The nanobody covered a mixed surface on its target, a chemotaxis protein from Rothia: a short strand, helices bearing hydrophobic side chains, and loops carrying acidic residues. All structures and outcomes described here were computed from models of the binding interface, not measured.

Target sequence: MSNPVDSRQTVYGIPENIAYVHSEEFAKYSPTATYLANLANGELSVLQDSASIIWSIFEDPMSLQDAIDVLCEMYEQPIETMGPQIEGFIPELLSKGLLEAR

Starting binder: EVQLVESGGGVVQPGGSLRLSCAASGFTSVLGFMYWYRQAAGIERELIAYILTKRIQSYVDSVKGRFTISRDNSENTMYLQMNSLRAEDTGLYYCAREAVDGPHVSTPEEVEYHWGQGTLVTVSS

Computed backbone of the complex, before any changes:
């Protein structure tokens, strides 16, 4: 019934078992790439462009609503446009163990 | 269907100016960055500038102060104004955008971009 992304008051943070580096070395391909390793299972992931920016907001745990507000200001886009796109990304991050509800 | 089409290249003397355009179609996400790359003969493509919004943009040092990137989301078009052109600016100019429409988790092998066909800029006397 309830979808976690329908509750914008849920606070999210980055699990402690995720090691990551923001790579400036990839400026030739993507200036905002983040390389992630799940230390519990060894899985490697890459977040490009806005995926990196969205995920990185949660380095400082905050509610989904607060993250959307910050990102809308940063991207200069209305909440009606950005909110659904950000909310739609959260389940993928949760399923991959790259984000956790707090 | 995604397409990126560059235009505006040409032959110009040193010190001259050109304005490149990149028309994009087939994207639905407003979260995509757009990039300008260039490729001189015998050299790998190099990033020269990128943009998300008028406040989120960056340039490599060799073009700062001479090139200005801009983007018009209502027409899905990106521009590169090139002033004070030098011989070393000669090359094929490409626009690019991440192939996945919207934020996504990838593996290193899955990262890929859509590229235009390129527009040629020649700076010579």
């Amino acid at each position: 019934m309830s979808n976690p992304v329908d509750s914008r008051q849920t606070v999210y943070g980055i699990p402690e078992n995720i090691a990551y580096v923001h790579s400036e070395e990839f400026a030739k391909y993507s200036p905002t790439a983040t390389y992630l390793a799940n230390l519990a299972n060894g899985e490697l992931s890459v977040l490009q462009d806005s995926a990196s920016i969205i995920w990185s907001i949660f380095e400082d745990p905050m509610s989904l609503q607060d993250a959307i507000d910050v990102l809308c200001e940063m991207y200069e886009q209305p909440i009606e446009t950005m909110g659904p796109q950000i909310e739609g990304f959260i389940p993928e991050l949760l399923s991959k163990g790259l984000l956790e509800a707090r | 269907e995604v397409q990126l089409v560059e235009s505006g290249g040409g032959v110009v003397q040193p010190g001259g100016s050109l304005r490149l355009s990149c028309a994009a179609s087939g994207f639905t996400s407003v979260l995509g960055f757009m990039y300008w790359y260039r490729q001189a003969a015998g050299i790998e493509r190099e990033l020269i500038a990128y943009i998300l919004t008028k406040r989120i943009q960056s340039y490599v040092d060799s073009v700062k102060g001479r090139f200005t990137i801009s983007r018009d989301n209502s027409e899905n078009t990106m521009y590169l104004q090139m002033n004070s052109l030098r011989a070393e600016d000669t090359g094929l100019y490409y626009c690019a955008r991440e192939a996945v429409d919207g934020p996504h988790v990838s593996t290193p092998e899955e990262v890929e971009y859509h590229w235009g066909q390129g527009t040629l800029v020649t700076v010579s006397s």

Numbering runs sequentially along each chain and follows no antibody scheme. Every mutation was made in the working design, the best binder so far.

## Design 1: Tyr50 and Pro103

The mutations p.Tyr50Val and p.Pro103Leu replaced a tyrosine that grazed target Pro31 and a CDR3 proline resting on target Ala51, Ile54 and Phe89. Predicted binding was on par with that of the working design. Leucine also reached target Ser50 and Gln85, without evident net benefit.

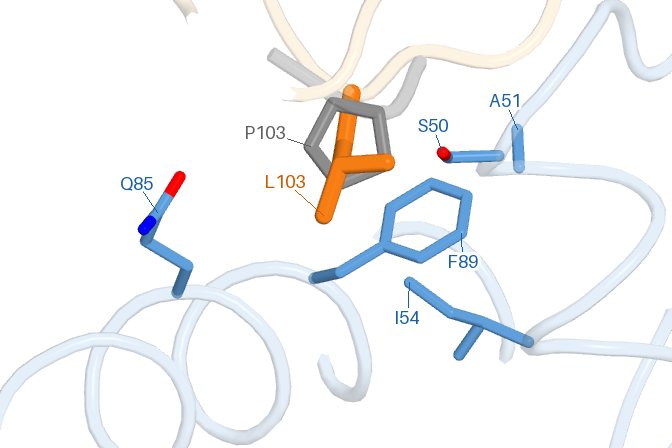
Binder p.Pro103Leu (old side chain gray, new orange) with target Ala51, Ile54 and Phe89 (blue). These views use one predicted model apiece and draw its polar contacts as dashes; the text counts only contacts that most of the models share.

## Design 2: Phe33

In CDR1, p.Phe33Tyr added a hydroxyl to a ring lying against target Asp49 and Ile53. The computed verdict was that binding held steady. Tyrosine kept Asp49 and exchanged Ile53 for target Thr32, perhaps an even trade.

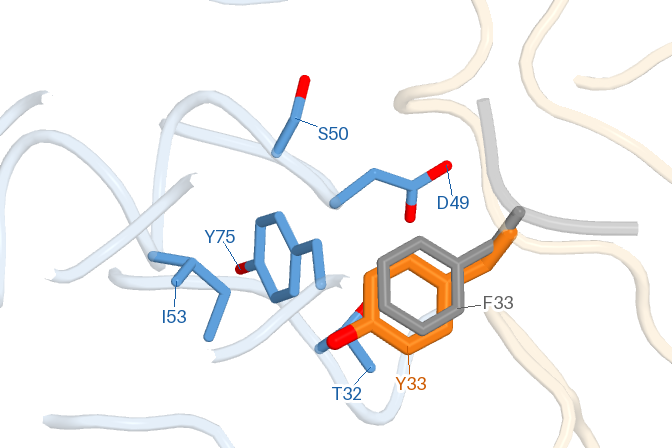
Binder p.Phe33Tyr with target Thr32, Asp49 and Ile53.

## Design 3: Leu31

The CDR1 mutation p.Leu31Trp enlarged a residue that contacted target Tyr75, Met82 and Gln85 and hydrogen-bonded through its backbone to Ser50. It left modelled binding much as it was. Tryptophan added target Ile54, Ile86 and a hydrogen bond to Gln85, possibly offset by losing the Ser50 bond.

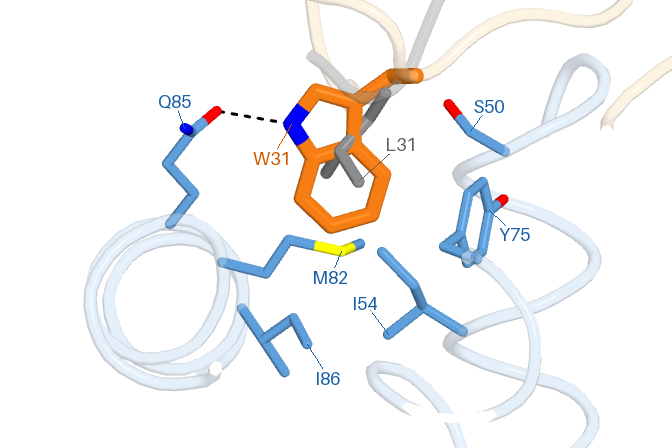
Binder p.Leu31Trp with target Tyr75, Met82 and Gln85.

## Design 4: Lys54 and Ile56

In CDR2, p.Lys54His and p.Ile56Leu altered a lysine that brushed target Glu76 and an isoleucine set against target Met74. The predicted outcome was a wash. Histidine hydrogen-bonded to Glu76 while leucine lost Met74, changes that may have cancelled.

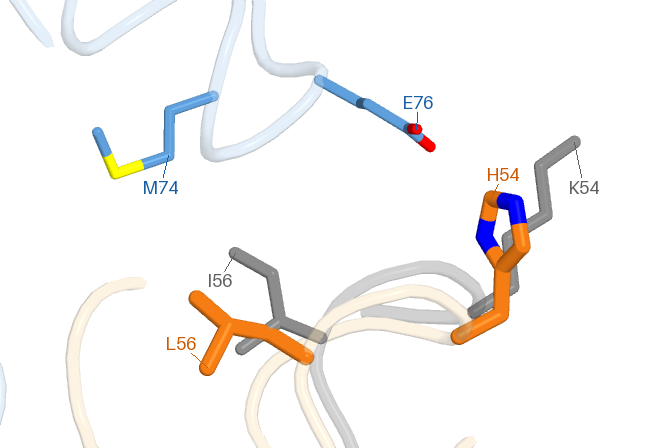
Binder p.Lys54His and p.Ile56Leu with target Met74 and Glu76.

## Design 5: Val30 and Thr53

The mutations p.Val30Gln (CDR1) and p.Thr53His (CDR2) changed residues touching target Gln77 and Tyr75, respectively. Expected binding roughly matched that of the working design. Histidine spread across target Met74, Tyr75 and Glu76, bonding to the Met74 backbone, but glutamine gave up Gln77, perhaps balancing this.

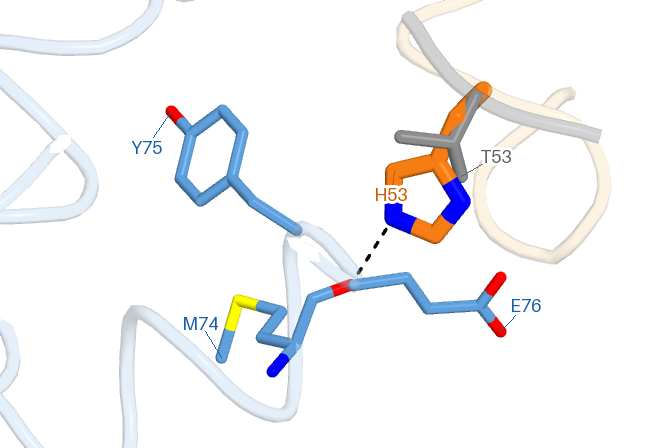
Binder p.Thr53His with target Met74, Tyr75 and Glu76.

## Design 6: Pro103 and His104

In CDR3, p.Pro103Met replaced the proline on target Ala51, Ile54 and Phe89, and p.His104Tyr a histidine hydrogen-bonded to target Glu92. The verdict on predicted binding was little change. Methionine extended to target Ser50 and Gln85, which may have compensated for tyrosine losing the Glu92 bond.

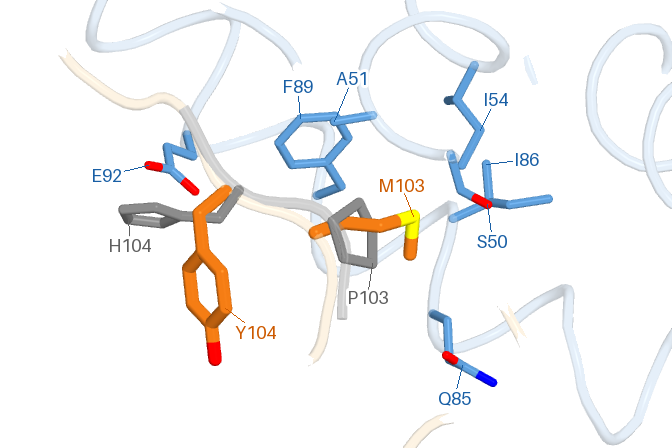
Binder p.Pro103Met and p.His104Tyr with target Ile54, Phe89 and Glu92.

## Design 7: Arg55 and His104

Here p.Arg55His replaced a CDR2 arginine salt-bridged to target Glu76, and p.His104Ile the partner of target Glu92. Together they weakened modelled binding. The binder shifted, with isoleucine against target Leu47, Glu92, Leu93 and Lys96, and only a hydrogen bond linking binder His55 to Glu76. The lost charge pair was a plausible cause, though neither mutation was tested alone.

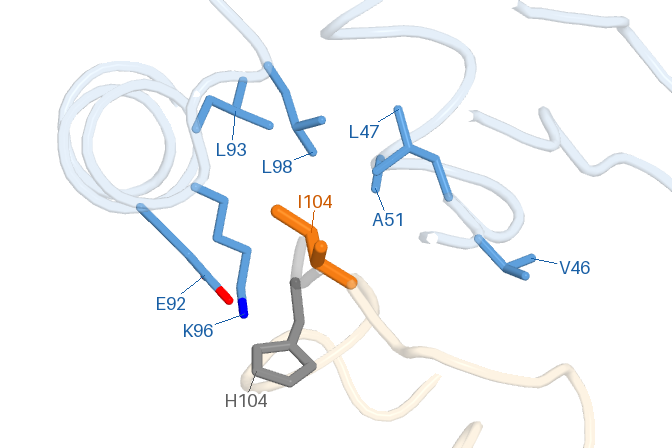
Binder p.His104Ile with target Leu47, Glu92, Leu93 and Lys96.

## Design 8: His104 and Tyr113

The CDR3 mutations p.His104Arg and p.Tyr113Leu changed the histidine bonded to target Glu92 and a tyrosine leaning on target Tyr29. The computed outcome was neither gain nor loss. Arginine only skimmed the target and leucine made no lasting contact, suggesting that both original interactions were dispensable.

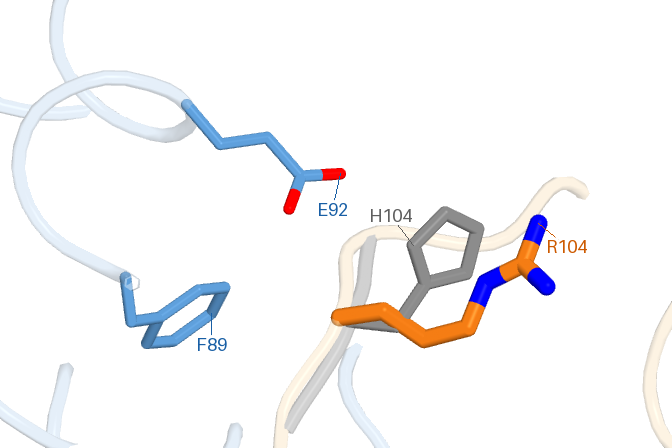
Binder p.His104Arg with target Phe89 and Glu92.

## Design 9: Ile56

The mutation p.Ile56Ala shortened the CDR2 side chain lying on target Met74. Predicted binding stayed level with that of the working design. Alanine lost the contact, which apparently contributed little in this background.

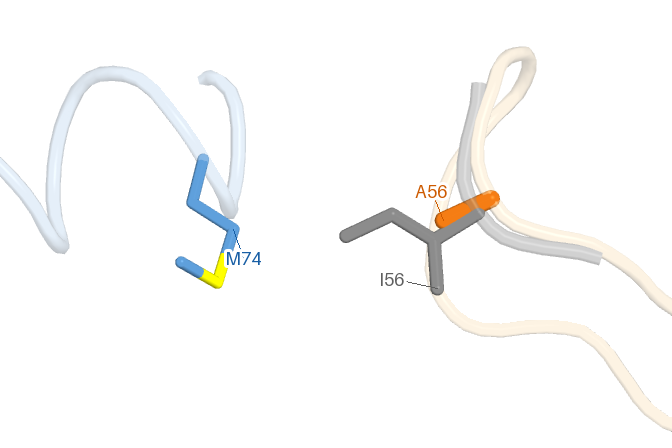
Binder p.Ile56Ala with target Met74.

## Design 10: Val111

In CDR3, p.Val111Ser put a polar residue where valine had met target Val46 and Gln48. The modelled verdict was steady binding. Serine found no stable partner, implying a peripheral position.

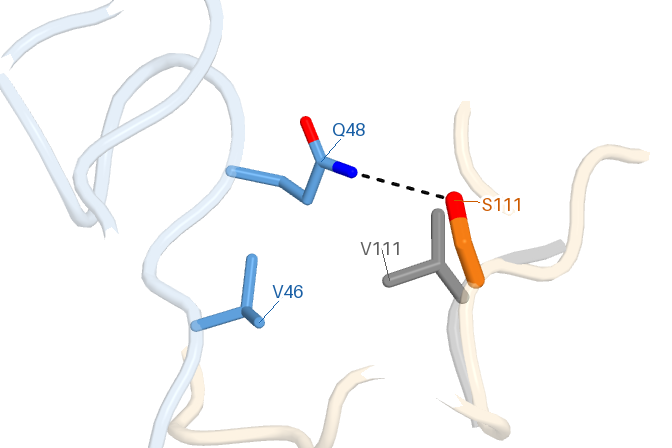
Binder p.Val111Ser with target Val46 and Gln48.

## Design 11: Tyr50 and Thr107

The mutations p.Tyr50Ile (CDR2) and p.Thr107Phe (CDR3) changed residues in glancing contact, the first with target Pro31 and the second with Leu44 and Val46. The pair weakened predicted binding, and the starting binder remained the working design. Isoleucine settled on target Phe26 while phenylalanine stayed marginal; these contacts did not explain the loss.

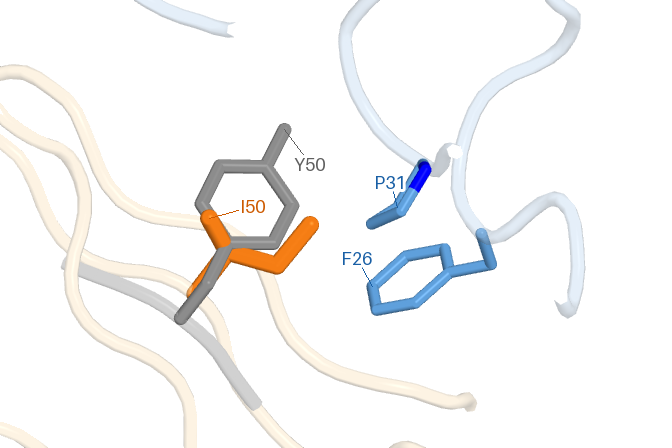
Binder p.Tyr50Ile with target Phe26 and Pro31.

## Design 12: Lys54 and Ser106

Here p.Lys54Arg replaced the lysine near target Glu76, and p.Ser106Ile a CDR3 serine paired backbone to backbone with target Val46. The computed outcome was a gain, and both were carried forward. Arginine formed a salt bridge with Glu76. Isoleucine, whose branched shape suits strands, kept the backbone bond and covered target Val46 and Gln48. Either mutation or both could have been responsible.

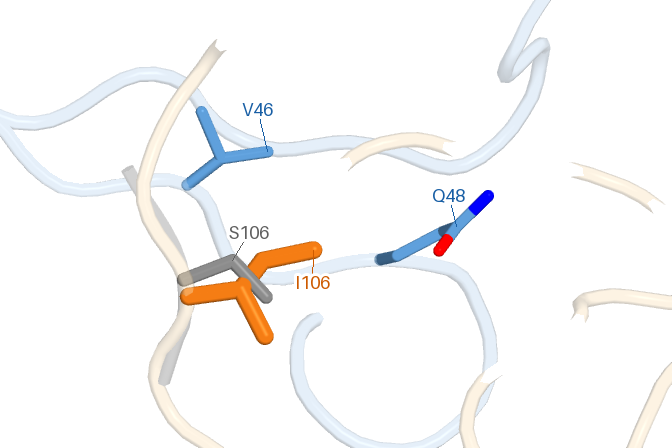
Binder p.Ser106Ile with target Val46 and Gln48.

## Design 13: Thr53 and Arg54

In CDR2, p.Thr53Tyr enlarged the residue on target Tyr75, and p.Arg54Lys reverted the arginine paired with target Glu76. Predicted binding was worse than that of the working design. Tyrosine spanned target Tyr75, Glu76 and Gln77, but lysine scarcely reached Glu76. This fitted a useful role for the salt bridge, although tyrosine may also have carried a cost.

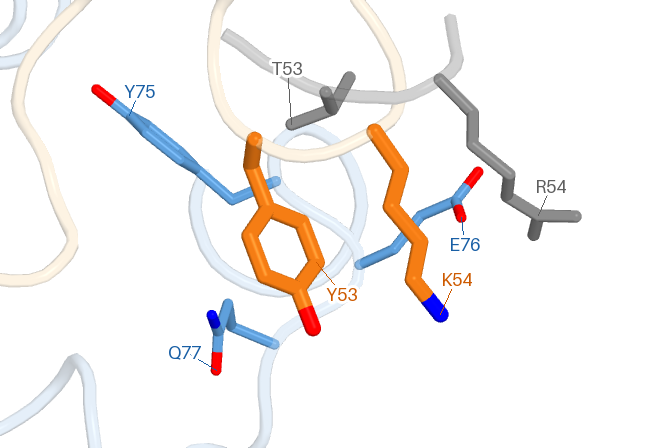
Binder p.Thr53Tyr and p.Arg54Lys with target Tyr75, Glu76 and Gln77, the old binder superposed on the new pose.

## Design 14: Leu52 and Tyr59

The CDR2 mutations p.Leu52Ala and p.Tyr59Trp changed a leucine against target Tyr75 and a tyrosine grazing target Phe26. The computed verdict was improved binding, and both joined the working design. Neither new residue made much contact, but binder Thr53 bonded to the target Met74 backbone, and binder Ile56 reached target Ile53 and Tyr75. Alanine may have let the loop settle closer, though its effect was not isolated.

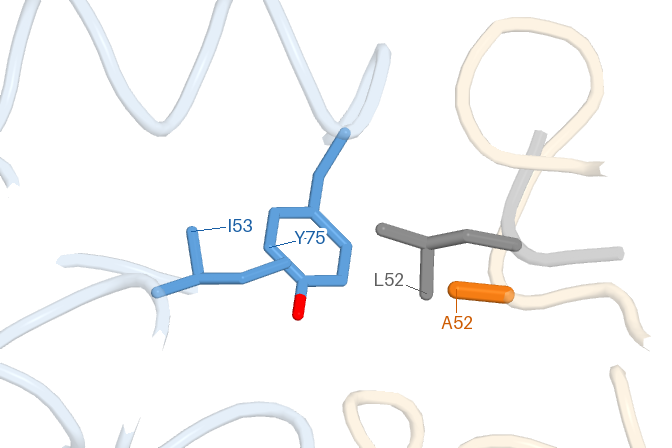
Binder p.Leu52Ala with target Ile53 and Tyr75.

## Design 15: Ser58 and Val105

The mutation p.Ser58Lys replaced a CDR2 serine that bonded to target Glu25 and touched Phe26, while p.Val105Lys replaced a CDR3 valine nestled among target Leu47, Phe89, Glu92, Lys96 and Leu98. They greatly weakened modelled binding. The binder shifted, and both lysines hardly met the target. Placing a charge in the valine's largely hydrophobic site was probably costly, as the loss of the serine's contacts may also have been.

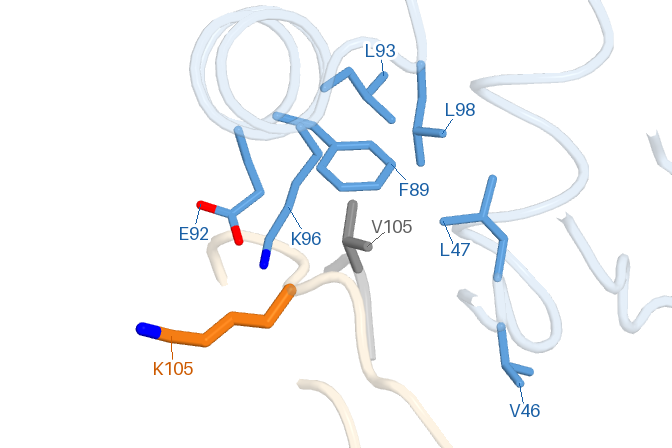
Binder p.Val105Lys with target Leu47, Phe89, Glu92 and Leu98.

## Design 16: Glu98

In CDR3, p.Glu98Ala removed a glutamate lying against target Gln48 and Asp49. The predicted outcome was a gain, and the mutation was kept. Alanine made only faint contact with either, so the benefit probably came from relieving repulsion between neighbouring carboxylates.

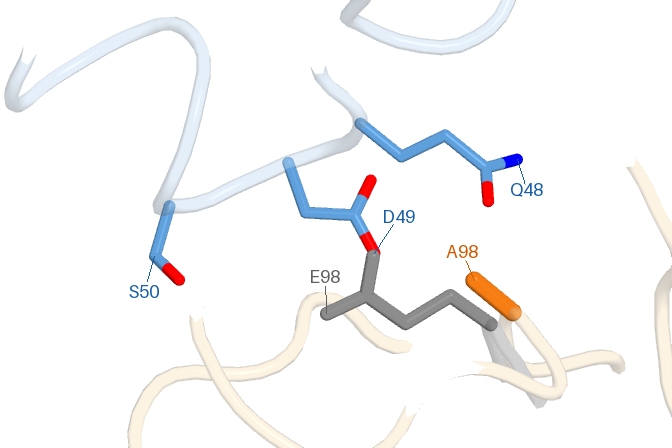
Binder p.Glu98Ala with target Gln48, Asp49 and Ser50.

## Design 17: Val105 and Thr107

The CDR3 mutations p.Val105Tyr and p.Thr107Ile changed the valine among target Leu47, Phe89 and Leu98 and the threonine skirting target Leu44 and Val46. Expected binding fell below that of the working design. Tyrosine kept a backbone bond to target Glu92 and hydrogen-bonded to Lys96 but lost the hydrophobic contacts, perhaps being too bulky. Isoleucine remained marginal, though its contribution could not be excluded.

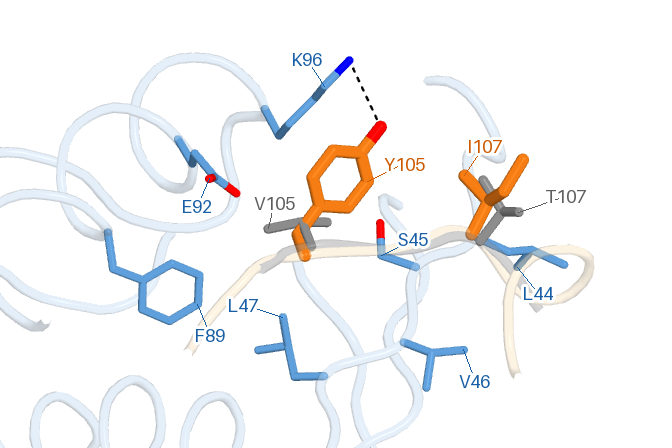
Binder p.Val105Tyr and p.Thr107Ile with target Leu44, Val46, Glu92 and Lys96.

## Requirements of the interface

Design 16 was the best overall and was predicted to bind far better than the start. It carried p.Leu52Ala, p.Lys54Arg, p.Tyr59Trp, p.Glu98Ala and p.Ser106Ile.

Final binder: EVQLVESGGGVVQPGGSLRLSCAASGFTSVLGFMYWYRQAAGIERELIAYIATRRIQSWVDSVKGRFTISRDNSENTMYLQMNSLRAEDTGLYYCARAAVDGPHVITPEEVEYHWGQGTLVTVSS

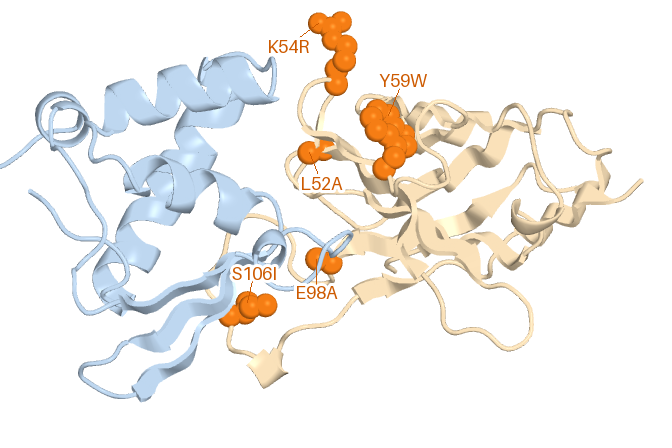
The final complex, with the target pale blue, the binder pale orange and side chains differing from the start as orange spheres.

The predictions favored a compact hydrophobic residue at binder position 105, facing target Leu47, Phe89 and Leu98, and a branched one at 106, along the strand at target Val46. They favored arginines at binder positions 54 and 55 opposite target Glu76, a small neutral residue at 98 beside target Asp49, and alanine at 52 together with tryptophan at 59. Binder Leu31, Phe33, Tyr35 and Pro103 supplied much of the remaining packing, and designs with larger residues at 31, 33 or 103 gained nothing. The predictions argued against an acidic residue near target Asp49 and, on the evidence of paired mutations, against giving up either Glu76 salt bridge or placing charge or bulk at binder position 105.